Interviewer: The target is plasmid stabilization system protein ParE: MRVAFSTEARRDLRYIAVFISADSLGAAFKLVGELETACLGLADHPQRYELVPGFEHLAYRRRPLGNYAIIYAVSDTILIVRVLHSAMDLSTALGD

The starting binder is a nanobody, numbered sequentially along its chain: EVQLVESGGGLVQAGGSLRLFCAASGFPVSTYLMAWLRQAPGKRREWVAMIYIAGMTLYADSVKDRFTISRDNAKNTVSLQMNSLKPEDTAIYFCAAPNGNAEDSGDDSIHWGQGTQVTVSS

Modelled complex:
């Protein structure tokens, strides 16, 4: 099963890299790499994480990783919708 | 025995182009996120470009549309095509890969090359 990244998810990953690298380039590079690996790993058993409450109609699921959450949807492919900090209000971040 | 060796640096006039190469050994470049970073005199090291395992690319705003990162899996290299060079691009350029098994989040969690000097004259 193929994993694809939305435009917004790509922007999220770029923001995370820039934001963290102000303190530590090593931490930023490691975290972004771990987030990508976790996104790609969703090809294996993609429905093992819970649906996002309030967004079931979009079939959004949430995989936590550290202080971040991977928001994704499963159809013919796996679409990475967003990569968000866990403290973010999901209804605001996903509702636009 | 992970090793990253940068090459292709040199002196170039403003508006010119250079292509940097990073030869990797000890791991396939297709298995890790790879990056180029640079450090100008008196400044902190900054990331320039990243290429993800899945092939997505990201660039710093200062180099977007001028620089292109690419990967050659058969030669096990990563390259950086630098066009429309400016004096502000003068720096030592480093190829980097994350140390995927390192427990630390510091700079020791990154494999670095020795760097290659790029100097852009006006």
């Amino acid at each position: 099963m193929r994993v694809a990244f939305s435009t917004e998810a790509r922007r999220d990953l770029r923001y995370i890299a820039v934001f963290i690298s102000a303190d530590s380039l090593g931490a930023a590079f490691k975290l972004v790499g771990e987030l990508e690996t976790a996104c790609l790993g969703l090809a294996d058993h993609p429905q093992r994480y819970e649906l996002v409450p309030g967004f079931e109609h979009l079939a959004y699921r949430r995989r936590p990783l550290g202080n971040y959450a991977i928001i994704y949807a499963v159809s013919d492919t796996i679409l990475i919708v967003r990569v968000l900090h866990s403290a973010m209000d999901l209804s605001t971040a996903l509702g636009d | 025995e992970v090793q990253l060796v940068e090459s292709g640096g040199g002196l170039v006039q403003a508006g010119g182009s250079l292509r940097l190469f990073c030869a990797a050994s000890g791991f396939p470049v297709s298995t890790y996120l790879m990056a180029w970073l640079r450090q100008a005199p008196g400044k902190r090291r900054e990331w320039v470009a990243m290429i993800y395992i899945a092939g997505m690319t990201l660039y710093a705003d200062s180099v977007k549309d001028r620089f292109t990162i690419s990967r050659d899996n058969a030669k096990n290299t990563v390259s950086l095509q630098m066009n429309s060079l400016k004096p502000e691009d003068t720096a030592i350029y480093f190829c980097a890969a994350p140390n995927g098994n390192a427990e630390d989040s510091g700079d020791d969690s990154i494999h670095w090359g020795q760097g290659t000097q790029v100097t852009v004259s006006s």

Designer: All structures and binding effects here are predictions from modelled interfaces, not measurements.

Interviewer: How would binding shift if the binder took on Y52R/L58E/I110W?

Designer: It would likely weaken. Binder Y52 lies against target L13, V32 and E36, L58 against target R14, and I110 against target G26 and F29. The new charges look complementary to E36 and R14 but may cost nonpolar packing. The variant has no reliable pose, and the starting design remains the incumbent.

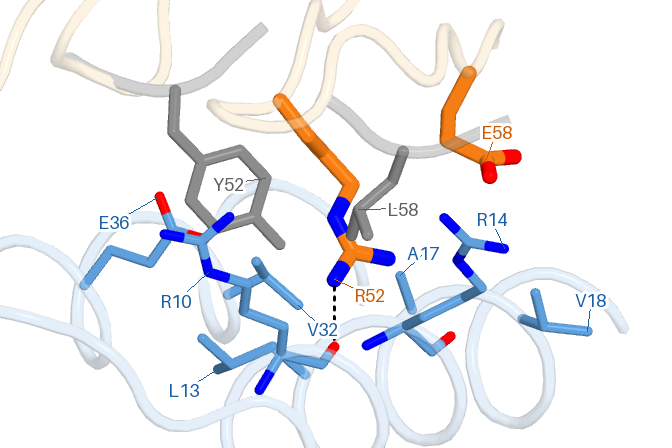
Y52R/L58E near target L13, R14, V32 and E36, with old side chains gray, new ones orange and target residues blue. The close-ups each come from a single predicted structure, whose polar contacts are dashed; some don't hold up in repeat predictions, and the text doesn't count them.

Interviewer: Say what T57I/D107G/I110V does to the interaction.

Designer: It is predicted to loosen it. Binder T57 has no steady contact, and D107 only grazes target L25 and G26. Valine shortens the side chain meeting target F29, and glycine may make CDR3 floppier, but no dependable pose shows either effect.

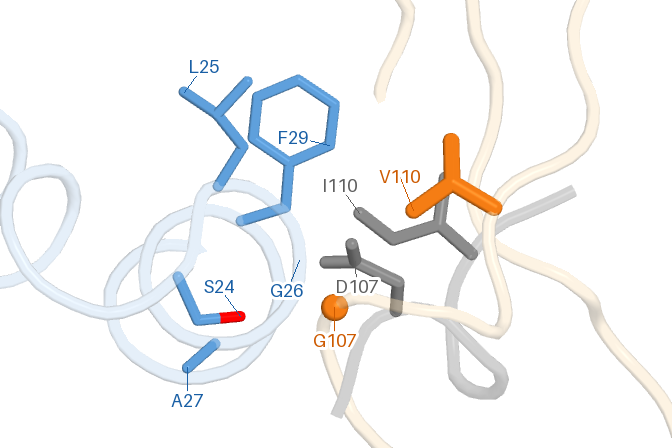
I110V/D107G beside target L25, G26 and F29.

Interviewer: Tell me if A35Y/Y52V/S109Q compromises binding.

Designer: Yes, predicted binding suffers. Binder A35 already touches target F29, so tyrosine may crowd it, while valine removes the ring that meets target V32. Binder S109 is peripheral. The pose is uncertain, so these explanations are tentative.

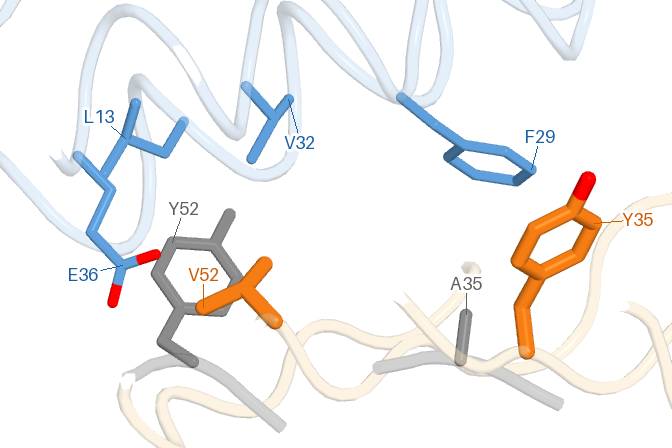
Y52V/A35Y with target L13, F29, V32 and E36.

Interviewer: How would binding shift with L33V/P98M/S109K?

Designer: It would probably not shift, so the incumbent stays. Binder M98 reaches target G26 as well as F29, while the shorter V33 keeps F29 but loses V32. Binder K109 finds no steady partner, and I53 loses its backbone hydrogen bond to target E36. Gains and losses may cancel.

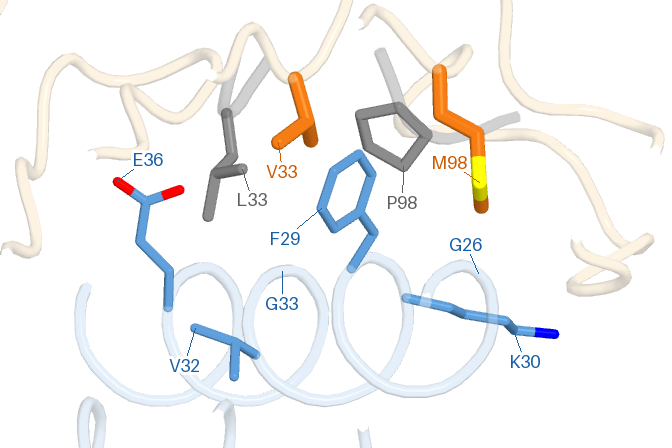
L33V/P98M near target G26, F29 and V32.

Interviewer: What does L33Y/P98M do to the interaction?

Designer: It tightens the modelled interaction, and this becomes the incumbent. Binder Y33 covers target F29 and G33, where the lack of a side chain plausibly leaves room for a flat ring. Binder M98 spans target G26, F29 and K30, whereas proline met only F29. Binder M50 and Y52 also close around F29, though I53 loses its bond to target E36. Since M98 also appears in the neutral previous step, tyrosine may be the difference, but it isn't isolated.

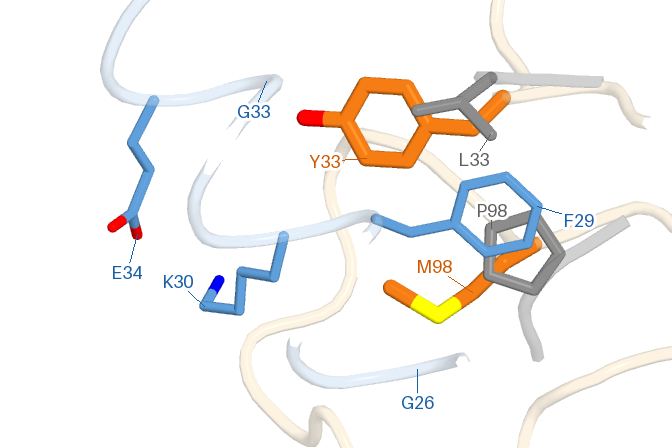
L33Y/P98M around target F29, K30 and G33, with the old binder laid onto the new pose.

Interviewer: Does M56G/M98E compromise that incumbent's binding?

Designer: Yes, severely in the prediction, with no trustworthy pose. Glycine removes the binder side chain resting on target L13 and E36. Glutamate at binder 98 could pair with target K30, but it also brings a charge beside F29, probably a poor replacement for methionine.

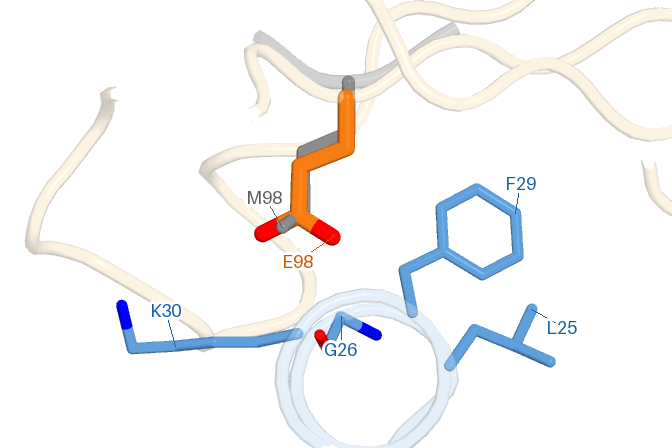
M98E beside target G26, F29 and K30.

Interviewer: How would binding shift with Y33S/L58Y/S105R?

Designer: It would likely weaken. Binder Y58 adds target R14 to the L13 contact, but the small S33 no longer reaches target G33. Binder R105 gives up serine's backbone hydrogen bond to target A27 and its contact with K30, and binder D107 loses its bond to target S24. The losses seem to outweigh the gain.

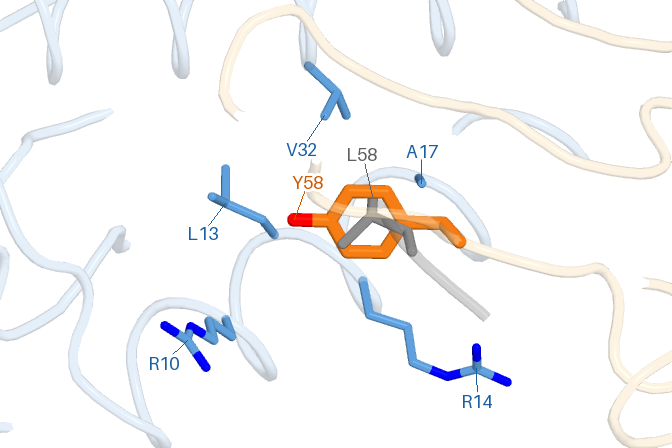
L58Y near target R10, L13 and R14.

Interviewer: Say what Y33W/M50L/L58K does to the interaction.

Designer: It is expected to loosen it greatly. Binder Y33 and M50 both meet target F29, where a larger ring and a branched chain may fit badly. Lysine replaces the leucine on target L13 and could repel nearby R14. No clear pose separates these possibilities.

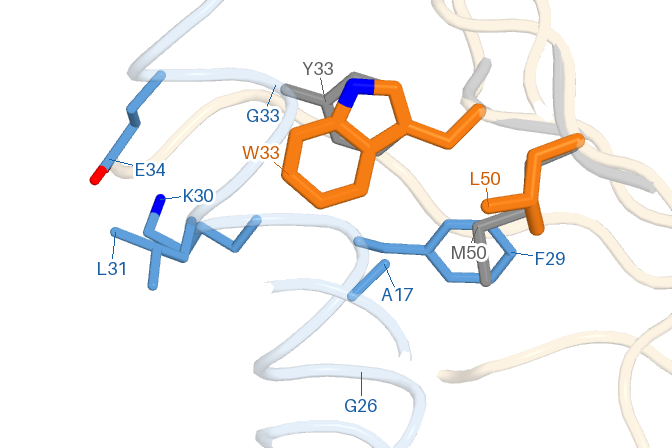
Y33W/M50L near target F29 and G33, with the variant laid onto the earlier design's pose.

Interviewer: Tell me if A35R/M56R compromises binding.

Designer: Yes, predicted binding falls sharply. Binder A35 sits against target F29, and M56 against target L13 and E36. The pose is unresolved, but two long, charged side chains probably disrupt that packing, whatever attraction E36 offers.

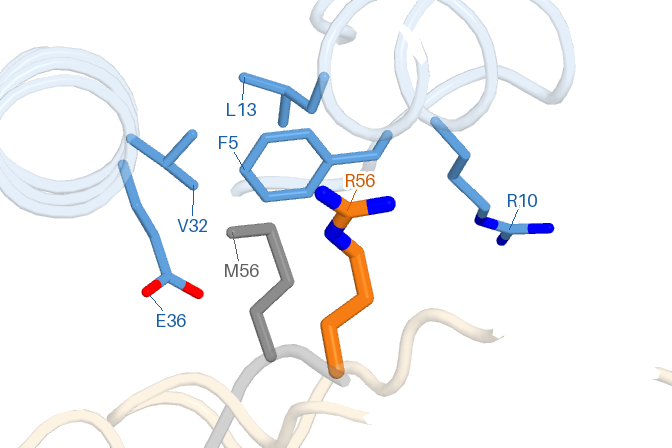
M56R among target F5, R10, L13 and E36.

Interviewer: How would binding respond to A35T/Y52L/L58D?

Designer: It would likely weaken a great deal. The binder loses its ring over target F29, V32 and G33, gains a branched side chain beside F29, and offers a charge to the nonpolar L13. Any of these could hurt, and no convincing pose emerges.

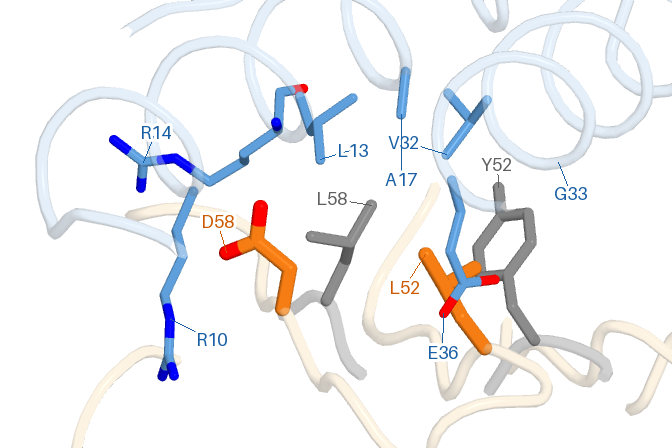
Y52L/L58D near target L13, R14, V32 and G33.

Interviewer: What does M56Y/L58W do to the interaction?

Designer: It loosens it, by prediction. Binder M56 and L58 share target L13, and two bulky rings may not fit where those aliphatic chains do. The variant can't be placed reliably, so crowding is only an inference.

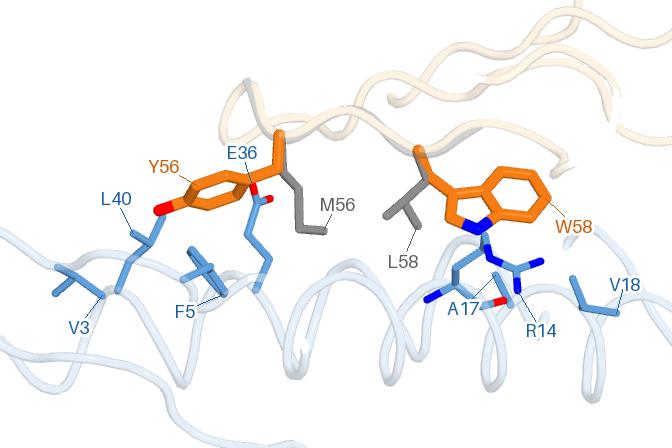
M56Y/L58W near target F5, R14 and E36, with the variant laid onto the earlier design's pose.

Interviewer: Does Y52F/S105P/G106S compromise binding?

Designer: It doesn't; predicted binding strengthens greatly, giving a new incumbent. Binder F52 keeps tyrosine's contacts with target F29, V32 and G33, while the backbones of binder A54 and G55 gain hydrogen bonds to target E36. Dropping the hydroxyl may let CDR2 settle closer. Binder P105 bonds through its backbone to target K30 in place of A27 and may stiffen CDR3, while S106 merely brushes K30. No single swap can take the credit.

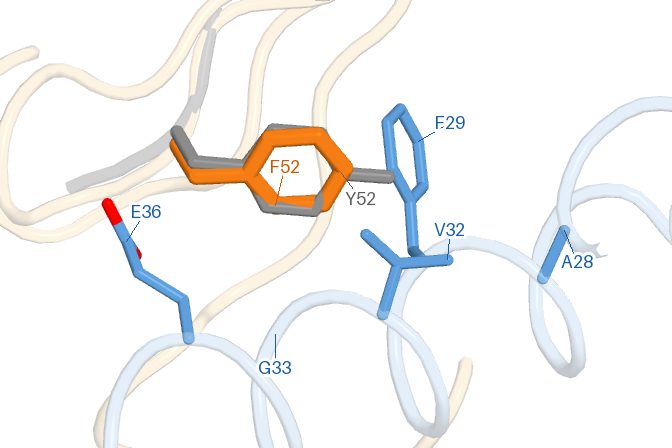
Y52F against target F29, V32, G33 and E36.

Interviewer: How would binding shift with Y33L/N101D/P105S?

Designer: It would likely weaken sharply. Binder L33 loses target G33, and F52 slips off target F29. Binder S105 regains the backbone bond to target A27, while position 101 has no steady contact either way. The two reversions are the likelier causes, though their effects can't be separated.

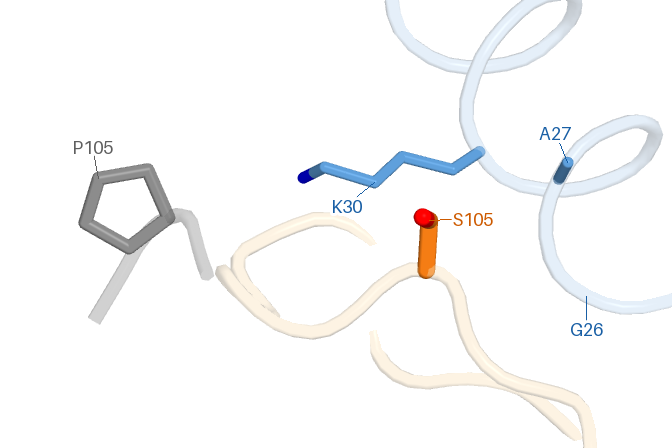
P105S beside target G26, A27 and K30, with the old binder laid onto the new pose.

Interviewer: Say what I53T/N99D/A102S does to the interaction.

Designer: It tightens the computed interaction, and this design takes over as incumbent. Binder S102 makes a backbone hydrogen bond to target K30 that alanine lacked, and binder P105 and D107 gain bonds to target A27 and S24, respectively. Binder T53 only skims target E36, as isoleucine did, and position 99 still has no steady partner. CDR3 may be better seated, but the contacts don't show which swap is responsible.

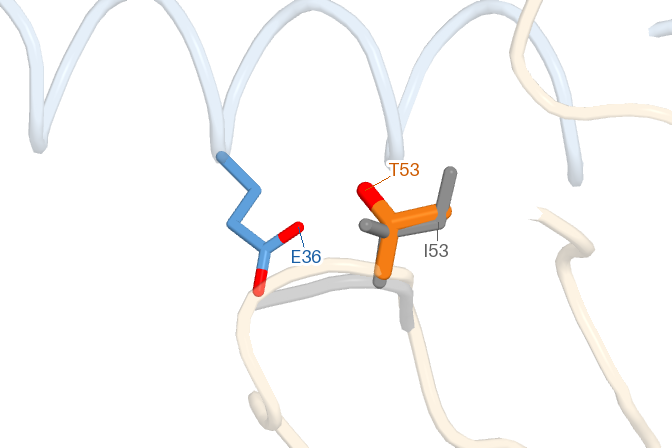
I53T beside target E36.

Interviewer: Tell me if Y33F/F52T/A54V compromises binding.

Designer: Yes, heavily, in the prediction. Binder F33 keeps tyrosine's contacts, but T52 abandons target F29, V32 and G33 for a hydrogen bond to E36. Binder V54 reaches target L40, yet binder positions 54, 55 and 56 lose their backbone bonds to E36. The new contacts apparently can't replace the ring and those bonds.

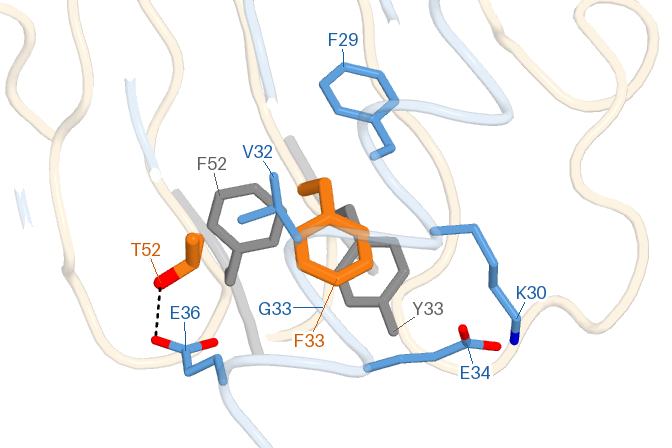
F52T/Y33F near target F29, V32, G33 and E36.

Interviewer: How would binding shift with M50L/F52H/A54K?

Designer: It would probably be far weaker. Binder M50 and F52 both touch target F29, which branched leucine and polar histidine may cover less well. Lysine at binder 54 could attract target E36 but might disturb the backbone holding it. There is no firm pose to check against.

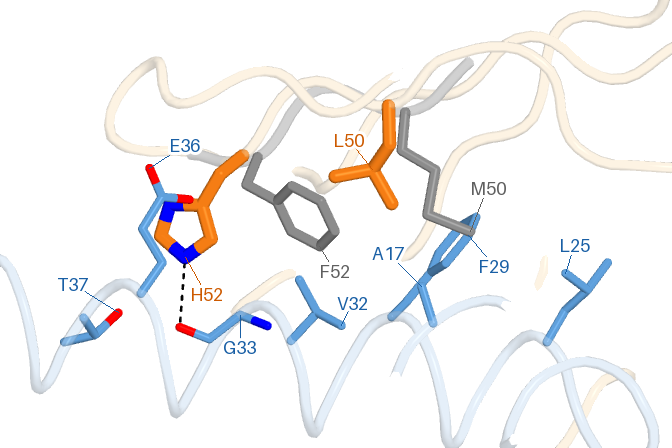
F52H/M50L around target F29, V32 and G33.

Interviewer: What does A35L/T53Y/I110L do to the interaction?

Designer: It is predicted to loosen it greatly. Binder L35 still meets target F29, and Y53 remains marginal at target E36. Binder L110 keeps target L25 and F29 but loses G26, and binder G55 loses its bond to E36. These modest changes don't fully explain the drop, though extra bulk at 35 may strain the fit.

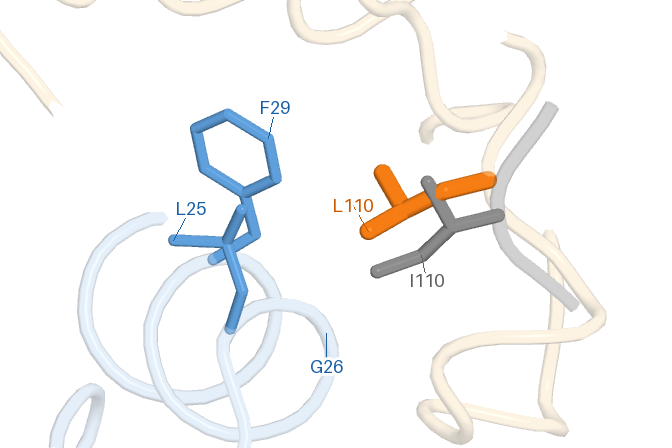
I110L near target L25, G26 and F29.

Interviewer: Which design comes out best overall?

Designer: The incumbent carrying L33Y/Y52F/I53T/P98M/N99D/A102S/S105P/G106S, predicted to bind far better than the start: EVQLVESGGGLVQAGGSLRLFCAASGFPVSTYYMAWLRQAPGKRREWVAMIFTAGMTLYADSVKDRFTISRDNAKNTVSLQMNSLKPEDTAIYFCAAMDGNSEDPSDDSIHWGQGTQVTVSS

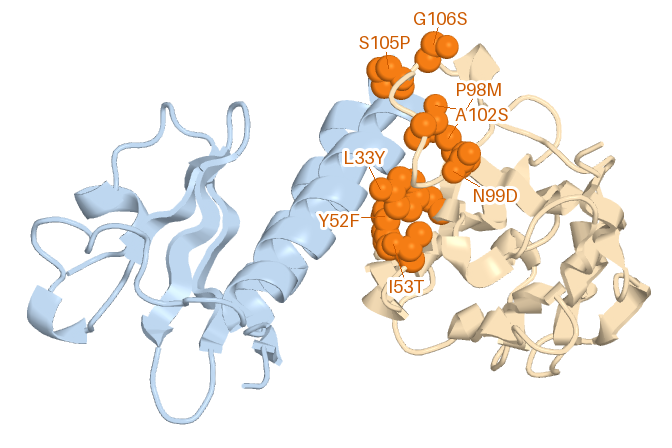
The final complex, with the target pale blue, the binder pale orange and side chains that differ from the start as orange spheres.

Interviewer: What does this target want from a binder?

Designer: The predictions favor a close, largely nonpolar fit around target F29 and G33. On the binder, that means tyrosine at 33, phenylalanine at 52, flexible methionines at 50 and 98, a small alanine at 35 and isoleucine at 110. Binder M56 and L58 cover target L13, while binder L37 and W112 meet target L25.

The favored polar contacts come largely from backbone: binder 54 to 56 hold target E36, and binder S102 and P105 hold target K30 and A27. Binder D107 bonds to target S24, and binder D61 forms a salt bridge with target R14.

Because the swaps come in groups, individual preferences are inferences. Still, the predictions disfavor designs that enlarge binder 35, remove the ring at 33 or 52, or put charges at 52, 56, 58 or 98, even with an opposite target charge nearby.